User: The target is integration host factor subunit beta from Bacteroidota.

Target sequence: MRHLRSLKKRASYLQPHNKQGKTMRKADLVASIADKTGVAKVDVLVTMEAFFNEVKETLAKGENVYIRGFGSYVIKKRAKKIGRHIKKNKAIEIPEHFIPSFKPAKVFVEQVKEKVTSAPVDEGNED

Starting minibinder sequence: DPSERRRREFEEIMELVEDYIRAFWRYQAVAASPDADSEAGRRRRRALIREMLRYLREMLRKGRETGDESAVRFARRQLRIVRALQ

Folding the sequences together gives this model.
């Protein structure tokens, strides 16, 4: 039944999108890398997907990934806490758990700070 | 617009590559599991092999139609690998 899901994905290609400076999609990133390196787009895509999967699997094992000059993918611990059920006004337990996180390298942070003069407003959603 | 058509054509190939890779990784996970040789494990492995072959054949067809040599080369290489899993 993946055929029906594939058709839904295909329909999204027909939507007008990708205005300059809004959001770079994976396809745009693949094309950009291929153009800059001379590596064929399919080979870029395969390598990128493998990289993403390797990072996810490594973090799922509880191990961090360090990439000098870029940043670190790490596991952060969220402490057990007591919350409130808003509707019923009673305590509920939120158990201790782990989440993935990214810590950009200092040079990465400084590059963004120096070069970016405006950015999309829709960020900073905290728990 | 010819550039718009080429973009859509590559995006379709990208989806097939992505679907194939995920099916391949799922196959590897099942094959490495303790349940790989159970009735359910064998059924899942066979279903994943059929799914992978479907994506690769379509990828080969679209790659040839659009002149995407890297897609054709990748699909042919992976077809040899997946057929050996049968």
């Amino acid at each position: 039944m993946r055929h029906l899901r594939s058709l839904k994905k295909r329909a999204s290609y027909l939507q007008p999108h990708n205005k300059q400076g809004k959001t770079m999609r994976k396809a745009d990133l693949v094309a950009s890398i291929a153009d800059k390196t001379g590596v064929a787009k399919v080979d870029v895509l395969v390598t990128m997907e493998a990289f993403f999967n390797e990072v996810k699997e490594t973090l799922a094992k509880g191990e961090n990934v360090y990439i000098r000059g870029f940043g670190s993918y790490v596991i952060k611990k969220r402490a057990k806490k007591i919350g409130r059920h808003i509707k019923k006004n009673k305590a509920i337990e939120i158990p201790e758990h782990f989440i993935p996180s990214f810590k950009p390298a200092k040079v990465f942070v400084e590059q963004v700070k120096e070069k970016v003069t405006s950015a999309p407003v829709d960020e900073g959603n905290e728990d | 617009d010819p550039s718009e058509r080429r973009r859509r054509e590559f995006e379709e190939i990208m989806e097939l590559v992505e679907d194939y890779i995920r099916a391949f990784w799922r196959y590897q996970a099942v094959a490495a599991s303790p349940d790989a040789d159970s009735e359910a494990g064998r059924r899942r492995r066979r279903a994943l092999i059929r799914e992978m072959l479907r994506y690769l054949r379509e990828m080969l067809r679209k790659g040839r139609e659009t002149g995407d040599e890297s897609a054709v080369r990748f699909a042919r290489r992976q077809l040899r690998i997946v057929r050996a899993l049968q």

Every structure and binding effect discussed here is a computational prediction rather than a measurement. What happens when the binder takes E11M, V17L and W25N?

Expert: The design ranks lower than the start. In the binder's first helix, E11 originally grazes target A27, V17 rests against target L45, and W25 lies across target E49, A50 and N53. The mutant has no reliable pose, so its contacts are unknown and no single mutation can be blamed. The start remains the working design.

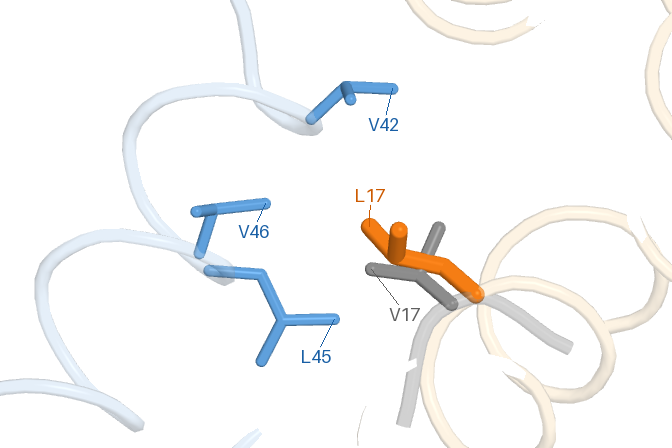
V17L is shown near target V42, L45 and V46, with the old side chain gray, the new one orange and target residues blue. Dashes in these pictures mark polar contacts in a single prediction; only those that persist from model to model count as bonds in the text.

User: What about E11D, E18D and R22M?

Expert: Binding is predicted to weaken, and again the binder cannot be placed with confidence. Besides shortening E11, this set alters two salt bridges from the first helix: binder E18 to target K26, and binder R22 to target E49. Aspartate has less reach and methionine has no charge, so both may suffer. The mutations are dropped.

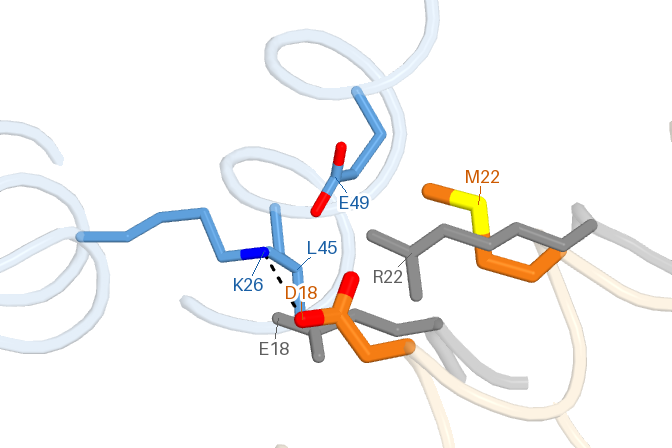
E18D and R22M are shown with target K26, L45 and E49.

User: How does E12M do?

Expert: It ranks about level with the start. Neither glutamate nor methionine at this first-helix position keeps a steady contact with the target, so the working design stays as it is.

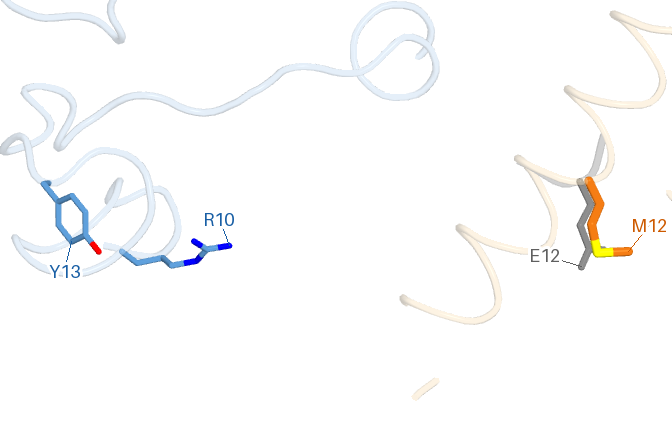
E12M is shown with target R10 and Y13.

User: And F10W with F74Y?

Expert: The pair is predicted to bind more tightly and becomes the working design. Binder F10, in the first helix, packs against target V30 and K41. Tryptophan keeps those neighbors, also reaches target A27, V42 and L45, and forms a hydrogen bond to the backbone of A27. In the third helix, Y74 covers target V42 and V46 just as F74 does. Binder R7 also comes near the like-charged target R25. The larger ring of W10, with its NH donor, is a plausible source of the gain, though neither mutation is tested alone.

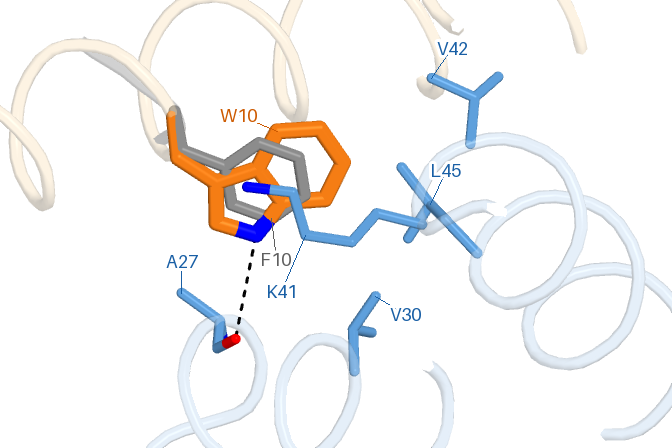
F10W is shown with target A27, V30, K41, V42 and L45, with the old binder laid onto the new pose.

User: What does A84G do?

Expert: The prediction hardly moves. This position near the end of the binder's third helix has no stable target contact with or without its methyl group, and A84 stays.

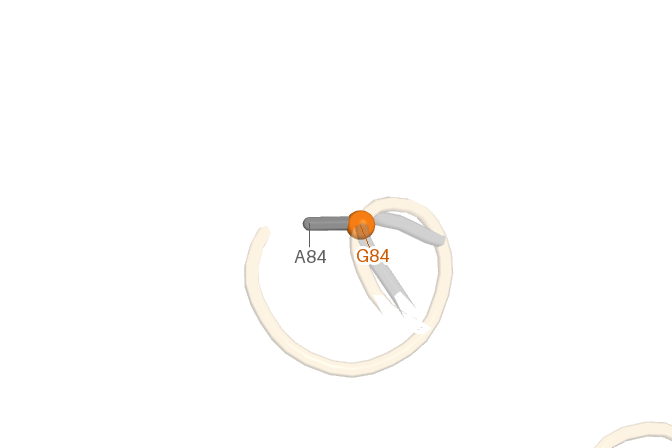
A84G is shown, with no target residue close enough to draw.

User: What about S3A?

Expert: It comes out roughly even with the working design and is not adopted. At the beginning of the binder's first helix, neither serine nor alanine steadily engages the target.

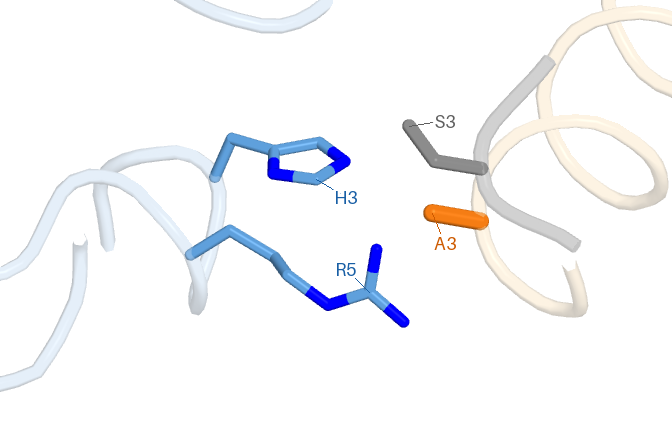
S3A is shown with target H3 and R5.

User: Suppose the binder takes E18W, I21T and E65D.

Expert: That design falls far behind in the prediction and is discarded. Binder E18 pairs with target K26 and leans on target E49, binder I21 packs against target V46, and E65 in the second helix has no steady partner. No dependable pose emerges for the mutant. Replacing a charge partner with a bulky ring while making a hydrophobic contact smaller and more polar could explain the drop.

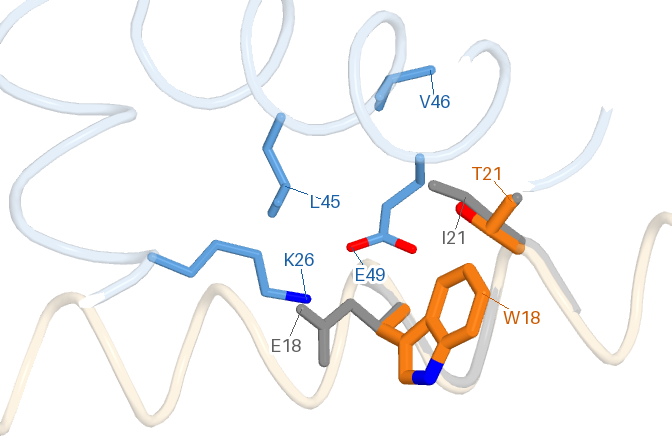
E18W and I21T are shown with target K26, L45, V46 and E49, with the variant laid onto the earlier pose.

User: How does E9D compare?

Expert: Predicted binding is essentially unchanged. The mutation shortens an acidic side chain in the binder's first helix that has no lasting target contact in either form. E9 stays.

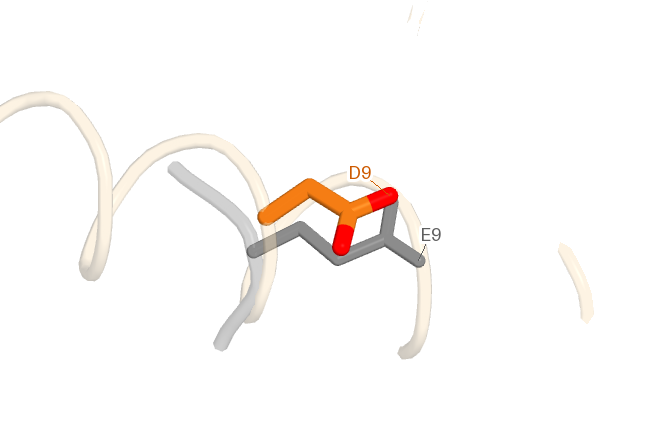
E9D is shown, with no target residue near enough to draw.

User: What comes of R7F, V17E and D68W?

Expert: They are predicted to destabilize the complex greatly, leaving no trustworthy pose, and are not kept. R7F removes the charge that pairs with target D28, while D68W changes a binder loop residue with no regular contact. V17E puts a carboxylate where valine meets target L45. Burying a charge against leucine is usually costly, which makes V17E a reasonable suspect.

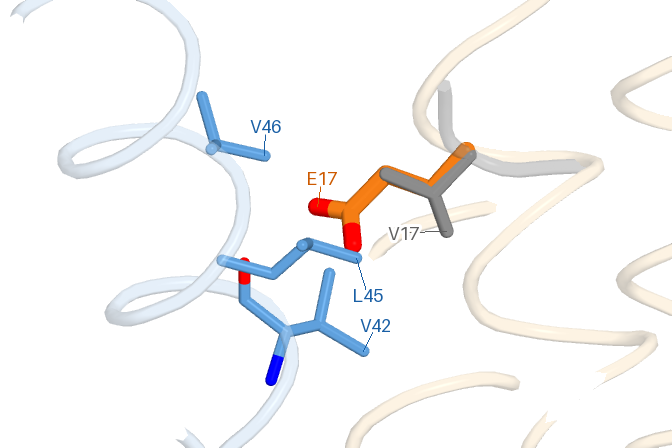
V17E is shown with target V42, L45 and V46, with the variant laid onto the earlier pose.

User: And E11F with Y74L?

Expert: This design ranks lower, so the working design holds. Binder F11 fails to keep even the light touch of E11 on target A27. Binder L74 still meets target V42 but loses V46, suggesting that leucine cannot span both valines as an aromatic ring does. The pose also shifts, and binder R7 moves away from target R25, so the effect may extend beyond one contact.

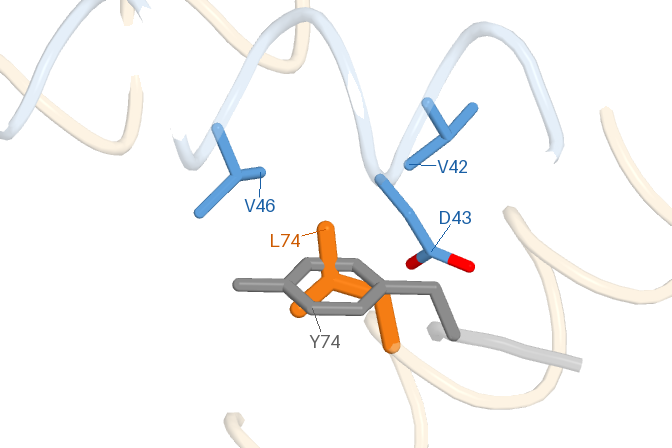
Y74L is shown with target V42, D43 and V46.

User: What happens with R7E, W25N and E58Q?

Expert: The ranking stays about the same, and the set is not carried forward. Binder E7 loses the salt bridge to target D28, along with the unfavorable approach to target R25. Binder N25 only brushes target N53, where tryptophan covers E49, A50 and N53, and binder W10 loses its packing on target A27. Position 58, in the second helix, has no steady contact either way. The contacts do not explain why these losses cost so little, but neither R7 nor W25 looks indispensable here.

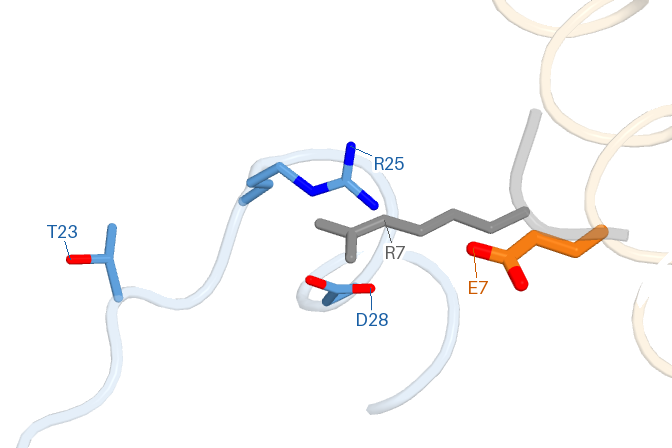
R7E is shown with target T23, R25 and D28.

User: What about S70T?

Expert: It is predicted to bind more weakly, so S70 stays. Serine at this position in the binder's third helix touches target V42, whereas threonine touches target A40. Threonine's branched side chain may sit less comfortably in the helix, but that is an inference.

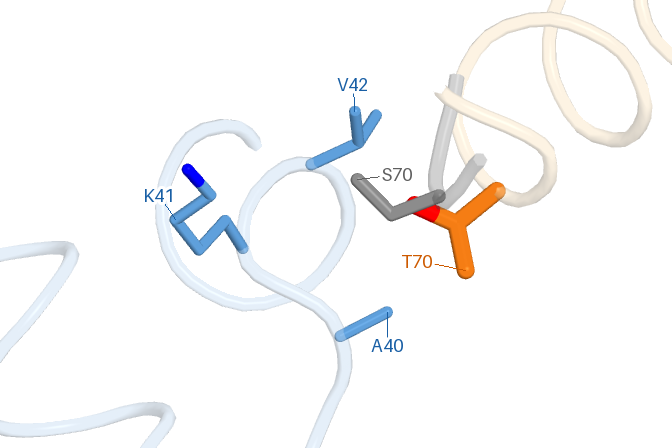
S70T is shown with target A40, K41 and V42.

User: And S70D?

Expert: Aspartate comes out ahead in the prediction and joins the working design. It also trades target V42 for A40, so that switch cannot explain why aspartate and threonine fare differently. A negative charge may suit the first turn of the binder's helix or the neighborhood of target K41, although no salt bridge appears.

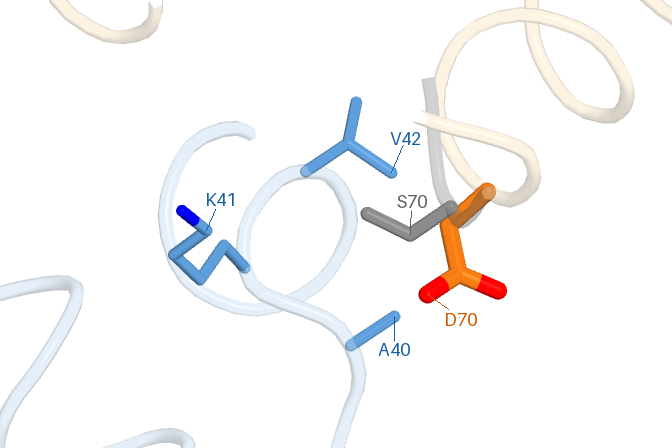
S70D is shown with target A40, K41 and V42.

User: How do R7W, V17R and E18N fare?

Expert: They rank far lower and are rejected, with no credible pose to inspect. The mutations remove the charges that pair binder R7 with target D28 and binder E18 with target K26. They also put arginine where binder V17 now packs against target V42 and L45. As with V17E, a charge on this hydrophobic patch accompanies a large drop, though it is not isolated in either design.

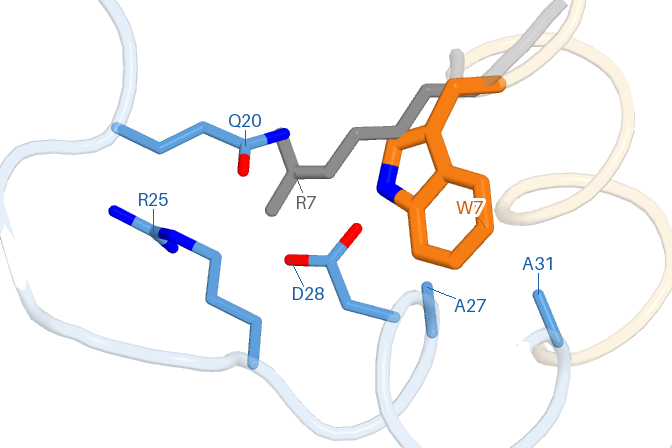
R7W is shown with target R25, A27 and D28 among its neighbors, with the variant laid onto the earlier pose.

User: What about S3A, E69A and A71V together?

Expert: The combination is predicted to strengthen binding and becomes the working design. In the third helix, binder V71 packs against target V42, which alanine only skims. Binder positions 3 and 69 have no steady contact before or after. Since S3A alone makes little difference, fuller packing on V42 is a likely contributor, but E69A may matter too. The gain comes even though binder W10 stops packing against target A27, V30 and L45.

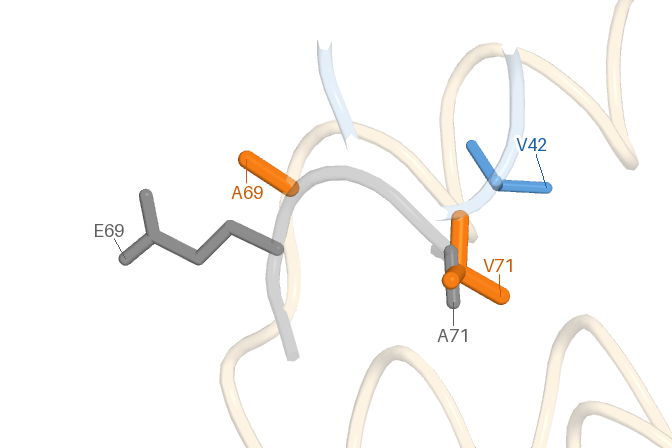
A71V and E69A are shown with target V42.

User: What do V17I, D70N and Y74H do?

Expert: This set comes out behind in the prediction and is dropped. Binder I17 adds target V42 to its contact with L45, and binder N70 stays on target A40 but lacks aspartate's charge. The smaller, more polar H74 keeps target V42 and loses V46, and the pose shifts. That echoes the design containing Y74L, suggesting that coverage of V46 matters, though D70N could share the cost.

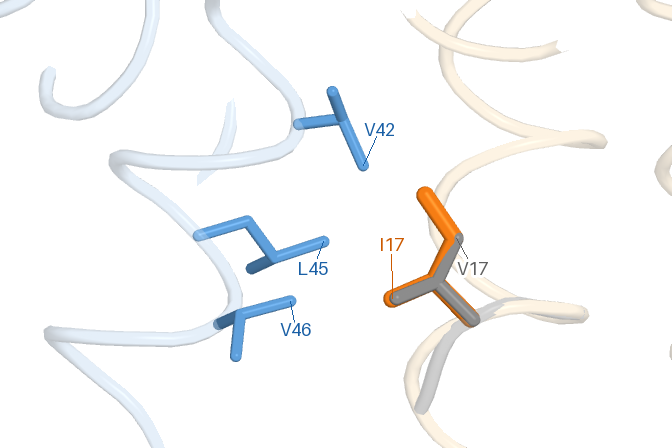
V17I is shown with target V42, L45 and V46, with the old binder laid onto the new pose.

User: And D1G, V17I and I21L?

Expert: They are predicted to stabilize the complex, and all are kept. Binder I17 again reaches both target V42 and L45, this time with D70 and Y74 in place. Binder L21 retains isoleucine's contacts with target V46 and E49, and position 1 has no steady contact in either form. Isoleucine's extra carbon at 17 may fill the hydrophobic patch better, but the credit cannot be divided among the mutations.

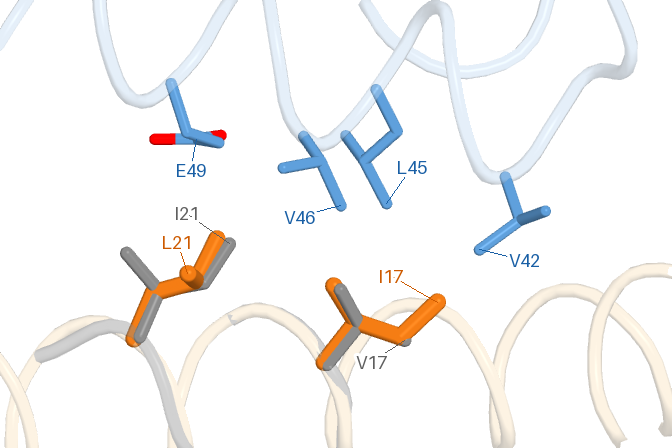
V17I and I21L are shown with target V42, L45, V46 and E49, with the old binder laid onto the new pose.

User: Which design is best overall?

Expert: The current working design, which ranks far higher than the start and has a confidently predicted interface. It carries D1G, S3A, F10W, V17I, I21L, E69A, S70D, A71V and F74Y.

Final sequence: GPAERRRREWEEIMELIEDYLRAFWRYQAVAASPDADSEAGRRRRRALIREMLRYLREMLRKGRETGDADVVRYARRQLRIVRALQ

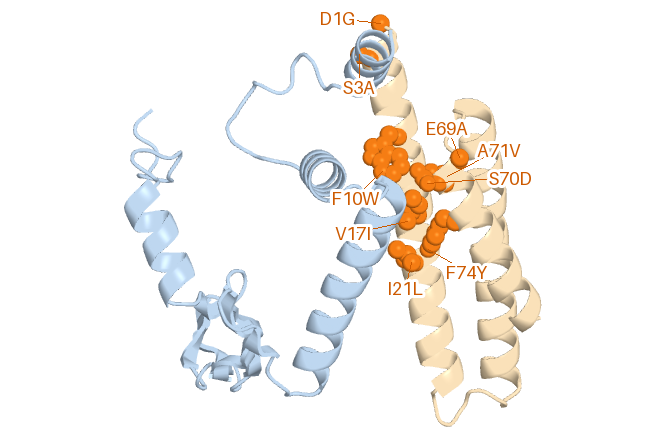
The whole final complex has the target in pale blue and the binder in pale orange, with side chains that differ from the start as orange spheres.

User: What does this target want from a binder?

Expert: The predictions favor hydrophobic coverage of target V42, L45 and V46 by the binder's first and third helices. The first helix supplies a large aromatic, W10, against target K41 and V42, and aliphatic side chains at 17 and 21, where isoleucine and leucine appear in the best design. Binder M14 packs on target K26, A27 and L45 but is never varied. In the third helix, the predictions favor an aromatic at 74 that spans both target valines, valine at 71, and aspartate over serine or threonine at 70.

Salt bridges surround this patch: binder E18 to target K26, binder R7 to target D28, and binder R73 to target D43. E18 looks worth keeping, since every design that changes it ranks lower, while R7 and W25 appear more negotiable.

The predictions argue against a charge at binder position 17, a small polar residue at 21, and a side chain at 74 that loses target V46, though each of these lessons comes from combined mutations. Single changes at binder positions 3, 9, 12 and 84, which lack steady contacts, offer little.